# Side chains at the interface between a nanobody and a MipA/OmpV protein

The target is a MipA/OmpV family protein from Gammaproteobacteria: MTSGDKSRTIKHTLSTLAAAVVLSLGSQQVSAGEWRVGANIAGGKNPFLGEDNDAALIPMIAYKGERFYANLGNPGISYFNGSSNFAGLGYSIVQTDDYNVDLVGRVRAMGLYPEDNDELEGLDDRDPGFDLGVTARWQTGFGELNAQLLADVSDTSDGQEVILSYAYPLKHGQWTLRPELGVSWQSSDLADYYFGVDTDEATARRAVYEVGSTVTPYAGIEFEYAFDQKIDLIGGVGVGRFGDEISDSPIVDEANLAGGYLGLSYKF

The starting binder is a nanobody (VHH) of 116 residues: QLQLVESGGGLVQAGGSLRLSCTASGSALIMGWFRQGPGKEREFVAVIFIPTGFTYYVDSVKGRFTISRDNAKNTLYLQMNSLKSEDTAVYYCAATTLASPLYLYWGKGTRVTVSS

Computed backbone of the complex, before any changes:
Amino acid sequence: MTSGDKSRTIKHTLSTLAAAVVLSLGSQQVSAGEWRVGANIAGGKNPFLGEDNDAALIPMIAYKGERFYANLGNPGISYFNGSSNFAGLGYSIVQTDDYNVDLVGRVRAMGLYPEDNDELEGLDDRDPGFDLGVTARWQTGFGELNAQLLADVSDTSDGQEVILSYAYPLKHGQWTLRPELGVSWQSSDLADYYFGVDTDEATARRAVYEVGSTVTPYAGIEFEYAFDQKIDLIGGVGVGRFGDEISDSPIVDEANLAGGYLGLSYKF
Amino acid sequence: QLQLVESGGGLVQAGGSLRLSCTASGSALIMGWFRQGPGKEREFVAVIFIPTGFTYYVDSVKGRFTISRDNAKNTLYLQMNSLKSEDTAVYYCAATTLASPLYLYWGKGTRVTVSS
């Protein structure tokens, strides 16, 4: 199984599990909320030495009720800030006109499977994880402010991530645009799990490397075009840049993040 | 820069059929058809998501119109059956690409006239 085959298999497996959870919730009469289904082509630069850039067809299913929501195939600019969330759940514990505070659980669908990569011979796999956390969103007169605090609870990295961002939604005709700027802080445990090199992974060409905590700034824009009340074109593009703590890793050869997605979303 | 060229418009009697074509100068990810009738705003007709073949139609044309694509020719089709006078319009092809996803490319349009 090639590195690309493992990654594709993991994404399909996670998609199936999240879809089963969403369908189970639907059978429990959560029909007061909104359902969406869709698909997109998503692609981006791969930071790891010897790996091809990623591209995939990603199915999407999402549910949003009054307080509870769930998604799979999460199209968004979180892919561009050095983390990725493939599937997630949320529950709003505070909802006001001006701000929301949610409890969240998210799959961290980042991985590296070096088995067919001669440049990474002897490197162990890096697996997806599962995070729990808290998010807050504030509506202000000059846009949206967002904060997210996430911690691994899957015994994968034992790391944490903090994301701070600013977005300014714009509506013009059938278009809705959402430019965003943000930063992601990753703890040393999180960054080191994916980008470090342990003693038993070192070779003559690849030294032991410990990754300290790191900040990744990013910018992007998401957009929708409403064809009618039920179907939208959805998309986004973004860029970011890993801090030196990641870019200096012997297993990283691309510190600039760039990617995007384009697809359709149907609302029930 | 993607260019779209429509063809196949014309005069047809009510109840008849017509097939529109739209040839794209390059690859598109999402393509569709819009139309603008006399004295009306441009309105959505149908869309296709090329990678999966998923299609969606506005209610007024469901069951009568079929959108399809010939990947080898970069050509989008709109098969219009059981035409009504209300279908009289200039039909426009539209597309987006992953390279320019914020931009919706438009063709110049092709006129369809349905006579009673």

The site is a largely hydrophobic surface formed mostly by β-strands. Target L233, L262, G263 and L264 make up its middle. Around them lie target A39, N40, I41 and L57, an aromatic patch that includes F223, Y225 and F227, and the charged loop residues D228 and K230. Numbering runs sequentially along each chain and follows no antibody scheme.

Every structure and outcome here is computed by a predictive model, not measured in an assay. Each mutant carries one swap in the binder and is compared with the template, meaning the best design so far.

## The margins of the interface

Binder L98, in the CDR3 loop, rests against target I41. What happens with a swap of L to F at position 98?

Result: The mutant is predicted to bind far more weakly, and L98 stays. No reliable bound arrangement emerges, so there are no new contacts to read. A rigid ring may not fit where the smaller leucine does.

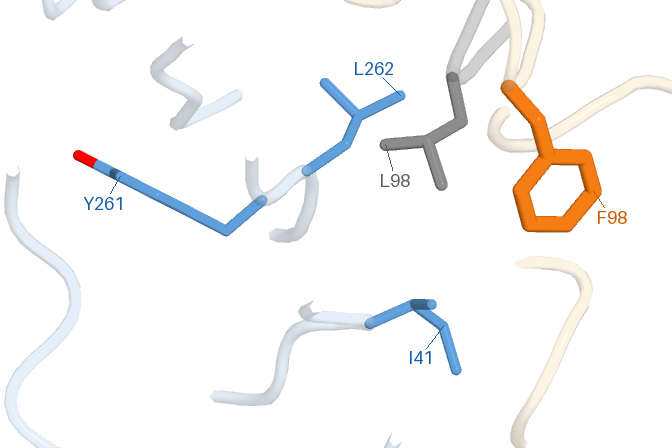
L to F at position 98, laid onto the template's pose, with the old side chain gray, the new one orange and target I41, Y261 and L262 blue. Each close-up shows one of several predicted models, with close polar atoms joined by dashes; the discussion ignores those that don't recur across predictions.

Binder T55 makes no consistent contact with the target. Does adding a positive charge, T to R at position 55, matter?

Result: The swap is predicted to be harmless but no real help, so the template keeps T55. Arginine finds no lasting partner either, although binder L104 picks up target W175. Position 55 probably faces away from the site.

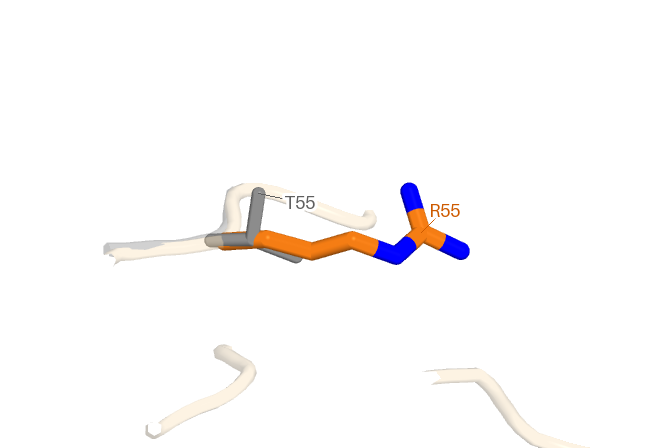
T to R at position 55, with no target residue near enough to be drawn.

Binder Y56 hydrogen-bonds to target D228 and also lies against I231 and Y266. How does a smaller ring fare, Y to H at position 56?

Result: This mutant outperforms the template in silico, and H56 is carried forward. Histidine keeps the hydrogen bond, still meets target I231 and Y266, and adds K230. Elsewhere, binder F44 gains target D228 and binder L104 gains target W175, while binder F54 loses target L264. A compact polar ring may suit this charged loop better, though the other shifts could contribute.

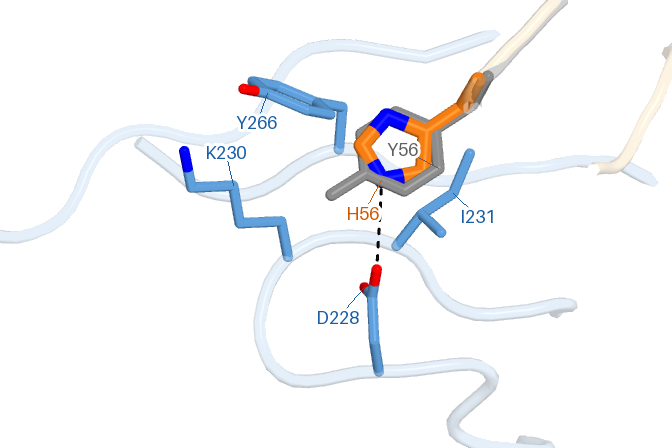
Y to H at position 56, beside target D228, K230, I231 and Y266.

Binder L102 leans on target I221 and F223. What if its side chain goes altogether, with L to G at position 102?

Result: The swap is predicted to boost binding, and G102 joins the template. Glycine only grazes target W175 and F223, while binder T96 gains a contact with target L262. Less bulk or a freer backbone may let CDR3 settle more comfortably. A side chain can touch the target without being the best choice for its position.

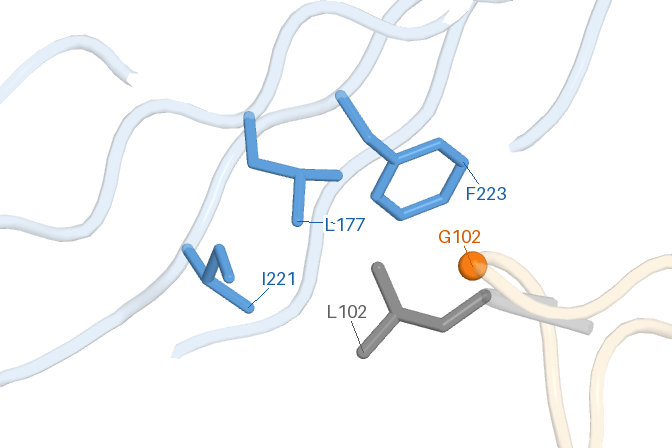
L to G at position 102, near target L177, I221 and F223.

## The strand around target L262

Binder I30 sits in the middle of the site, on target L233, L262, G263 and L264. What should we expect from I to Y at position 30?

Result: Predicted binding is sharply diminished, so I30 remains. The binder can no longer be placed with confidence. Tyrosine is longer than isoleucine and ends in a hydroxyl, so it probably crowds this central spot and brings a polar group among hydrocarbon side chains.

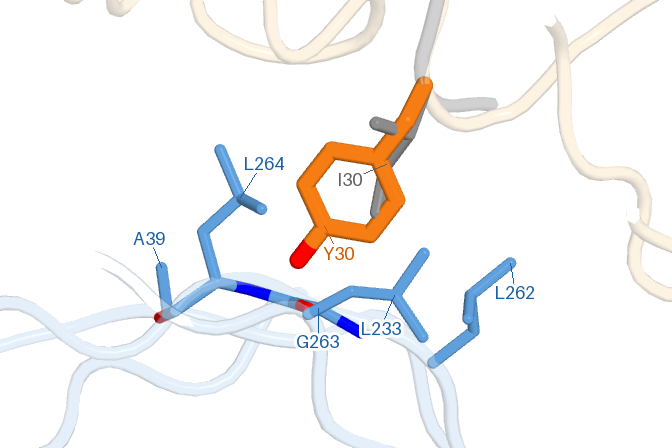
I to Y at position 30, laid onto the template's pose, with target A39, L233, L262, G263 and L264.

Binder P101 touches target F223, V237 and L262. How does a branched hydrophobic residue compare, P to I at position 101?

Result: The mutant underperforms in silico, and proline stays. Isoleucine keeps those partners and adds target G235, G236, G260 and Y261, so the contacts alone do not explain the drop. Proline restricts the backbone, and it may hold CDR3 in a shape worth more than the extra packing.

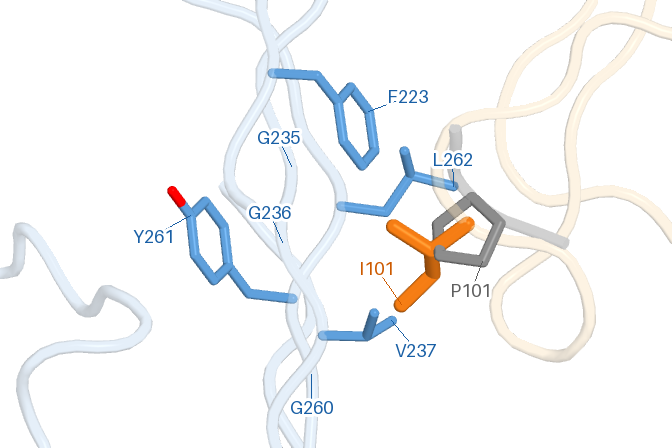
P to I at position 101, among target F223, G235, G236, V237, G260, Y261 and L262.

Binder L29 lies against target I41 and L262. What does a larger side chain do here, L to F at position 29?

Result: The swap is expected to hurt and is set aside. Phenylalanine meets the same target residues, and binder L98 now reaches target L262. The ring adds volume without finding a new partner, which suggests that space here is limited.

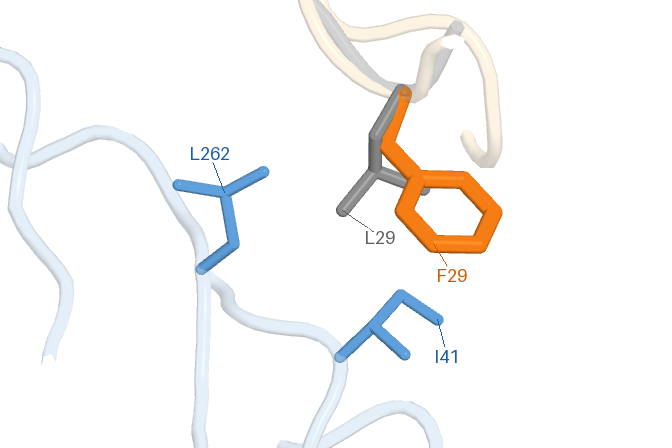
L to F at position 29, next to target I41 and L262.

Take binder L29 again, still on target I41 and L262. What about a smaller side chain, L to V at position 29?

Result: The mutant is predicted to bind more tightly and becomes the template. Valine keeps target L262 but falls short of I41 in this model. With valine ahead of leucine and leucine ahead of phenylalanine, the likely reading is that a compact residue lets the surrounding interface fit better.

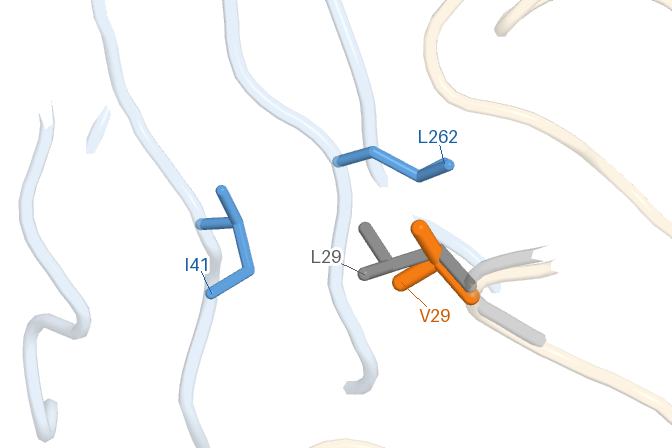
L to V at position 29, next to target I41 and L262.

## The aromatic patch and target L264

Binder L104 contacts the rings of target W175 and Y225. How does the same shortening play out here, L to V at position 104?

Result: It is predicted to be very harmful, and the template keeps L104. Valine retains target W175 but loses Y225. Binder F44, H56 and T96 also lose target D228, Y266 and L233, respectively. This position seems to need reach, and a short residue may disturb how the whole binder sits.

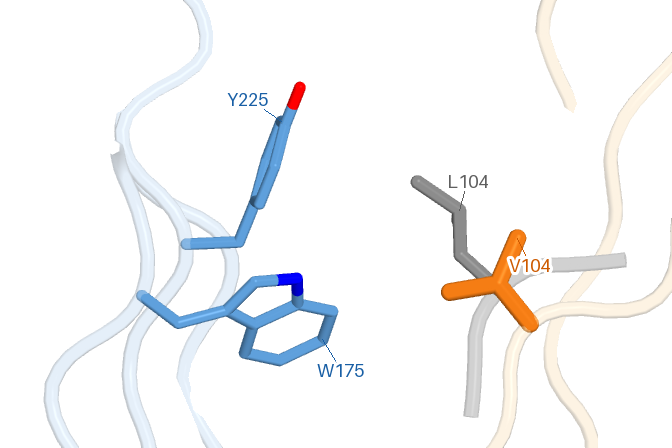
L to V at position 104, with target W175 and Y225.

Binder V47 nestles against target F227 and L264. What follows from introducing an amide, V to Q at position 47?

Result: The mutant underperforms by a wide margin in silico, so V47 stays. Its modelled placement is too uncertain to interpret. Glutamine is longer and needs hydrogen-bond partners, which phenylalanine and leucine side chains cannot offer, so burying it here is probably costly.

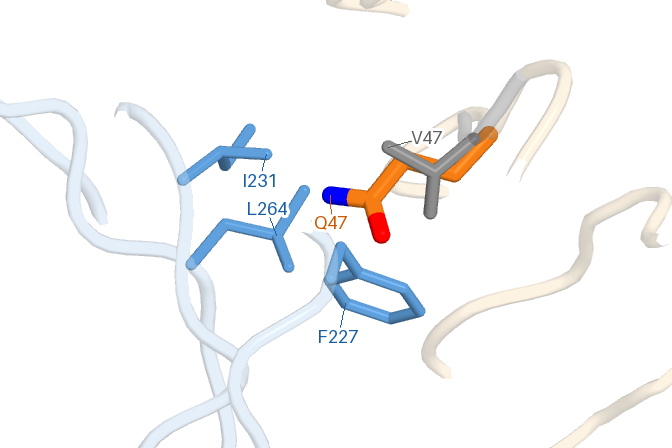
V to Q at position 47, laid onto the template's pose, with target F227, I231 and L264.

Binder F49 spreads across target A39, N40, L57, G263 and L264. What is the effect of a negative charge, F to D at position 49?

Result: Binding is predicted to be weaker, and F49 is retained. Of those partners, aspartate reaches only L264. Binder I30 loses target L262 as binder L98 gains it, and binder H56 loses target Y266. A short carboxylate likely covers too little of this mostly nonpolar surface and pays a price for shedding water.

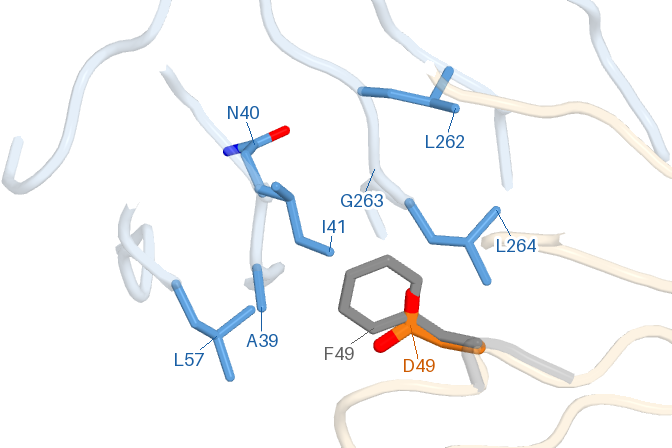
F to D at position 49, with target A39, N40, I41, L57, L262, G263 and L264.

## Beside target I231

Binder H56 hydrogen-bonds to target D228 while touching I231 and Y266. What happens with another polar residue, H to S at position 56?

Result: The swap is expected to hurt badly, so histidine stays. The prediction yields no dependable complex. Tyrosine and histidine both combine a hydrogen bond with a ring that lies against the target, and serine is probably too short to do both jobs.

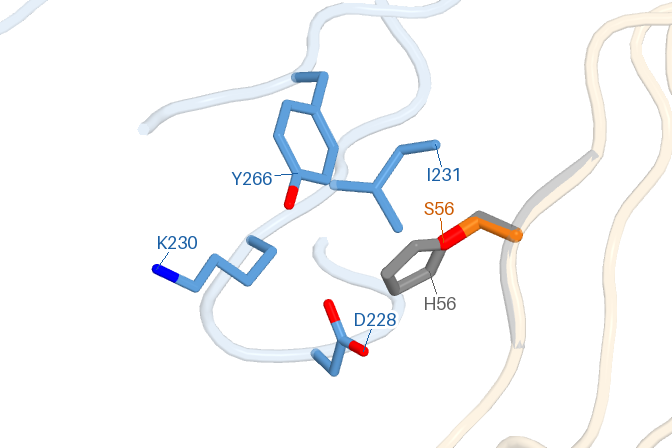
H to S at position 56, laid onto the template's pose, with target D228, K230, I231 and Y266.

Binder F54 rests on target I231. How does a smaller hydrophobic residue fare, F to V at position 54?

Result: The swap is predicted to diminish binding greatly, and F54 remains. Where this mutant would sit is unclear. Hydrophobicity alone appears insufficient, and the ring's length or flat face may matter more than its modest contact suggests.

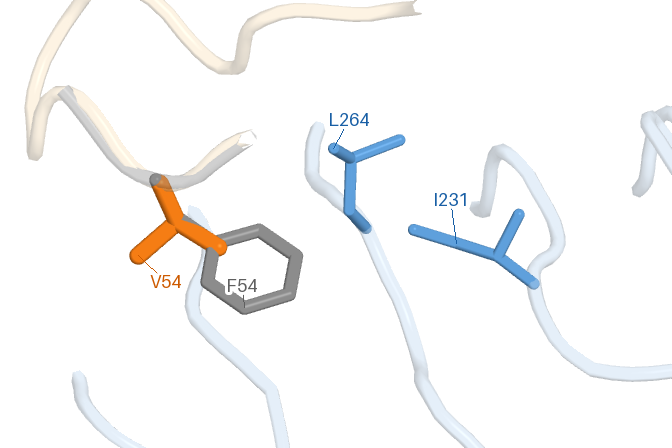
F to V at position 54, laid onto the template's pose, with target I231 and L264.

## Across the hydrophobic face

Return to binder L104, against target W175 and Y225. What does a ring do there, L to F at position 104?

Result: The swap is predicted to be helpful, and F104 enters the template. Phenylalanine keeps both partners and extends to target F227 and L233, although binder H56 loses target Y266. The broad ring probably fills the aromatic patch more fully than leucine or valine can.

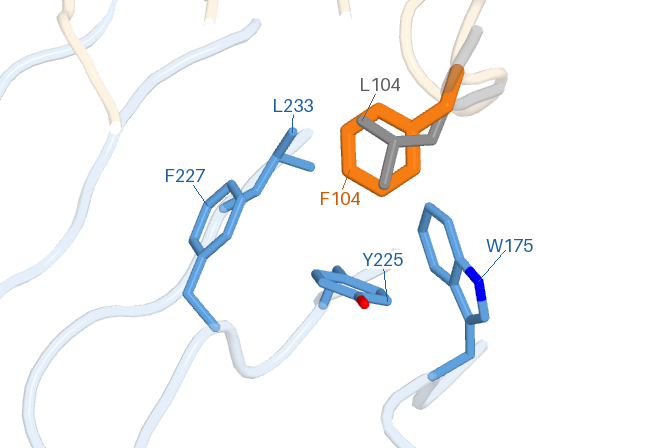
L to F at position 104, among target W175, Y225, F227 and L233.

Binder F49 still covers target A39, N40, L57, G263 and L264. What if a flexible nonpolar chain takes over, F to M at position 49?

Result: Predicted binding is essentially unchanged, and the template keeps F49. Methionine holds target A39, N40 and L264 but gives up L57 and G263, while binder H56 regains target Y266. Set beside aspartate, this suggests that the position needs nonpolar bulk, which need not be aromatic.

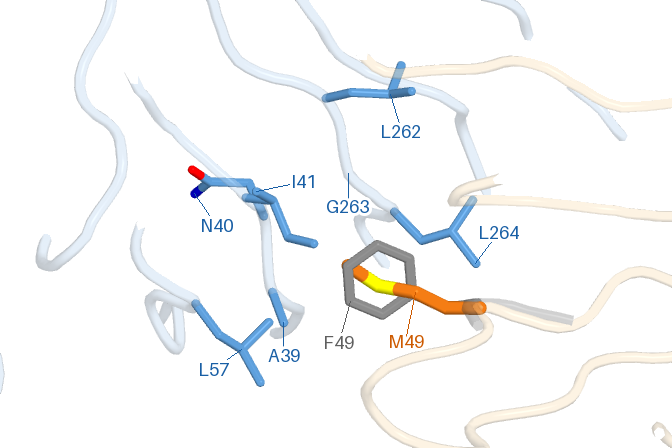
F to M at position 49, with target A39, N40, I41, L57, L262, G263 and L264.

Binder F54 has target I231 as its partner. Does an added hydroxyl, F to Y at position 54, change anything?

Result: Mutant and template come out about level in silico, so F54 stays. Tyrosine makes the same contact with target I231. Given the valine mutant, the ring seems to be what counts, and there is apparently room for a hydroxyl at its tip.

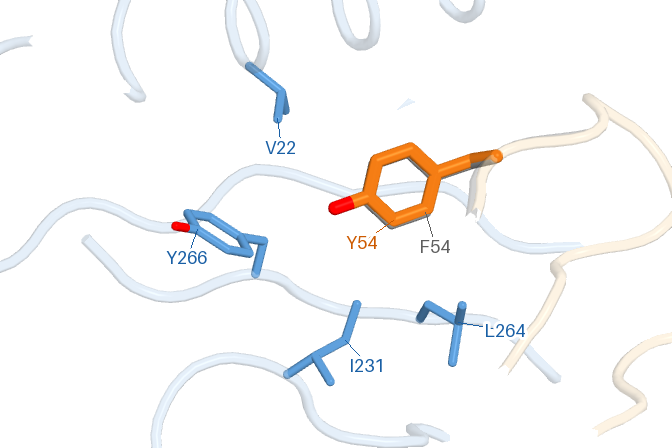
F to Y at position 54, with the template laid onto the mutant's pose and target V22, I231, L264 and Y266 drawn.

Binder F104 spans target W175, Y225, F227 and L233. How does a branched aliphatic chain compare, F to I at position 104?

Result: The mutant is predicted to bind more weakly, and F104 is kept. Isoleucine touches target W175 and Y225, as leucine does, but misses F227 and L233. All the residues tried here fit the idea that fuller coverage of the patch is favored.

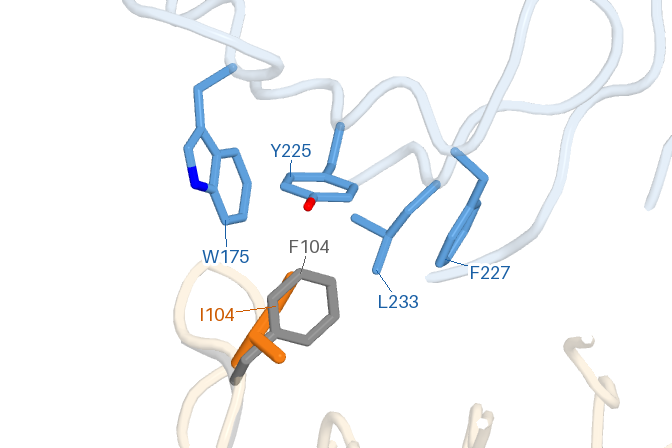
F to I at position 104, among target W175, Y225, F227 and L233.

## The interface as a whole

The best design combines L to V at position 29, Y to H at position 56, L to G at position 102 and L to F at position 104. It far outperforms the starting binder in silico, and its interface is modelled with confidence.

Its sequence is: QLQLVESGGGLVQAGGSLRLSCTASGSAVIMGWFRQGPGKEREFVAVIFIPTGFTHYVDSVKGRFTISRDNAKNTLYLQMNSLKSEDTAVYYCAATTLASPGYFYWGKGTRVTVSS

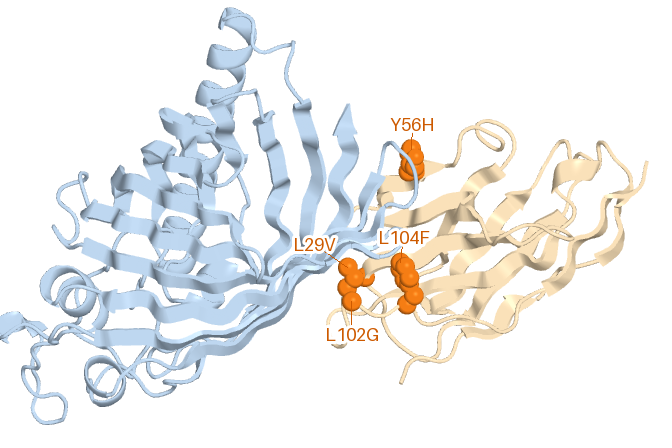
The whole final complex, with the target pale blue, the binder pale orange and the side chains that differ from the start as orange spheres.

What does this target want from a binder? The predictions favor a hydrophobic face with side chains sized to each spot. In the middle, they favor aliphatic binder I30 and V47 against target L264, with a sizeable nonpolar residue, F or M, at binder position 49. On the aromatic patch they favor binder F104, alongside F34 and F44, which make contact but are untested here. Beside target I231 they favor rings: F or Y at binder position 54, and H at position 56, where it hydrogen-bonds to target D228. In the binder's loops they favor compact V29, rigid P101 and minimal G102.

The swaps to avoid, by these predictions, are those that put large rings at binder positions 29, 30 or 98, an amide at 47, a carboxylate at 49, or short side chains at 54, 56 or 104.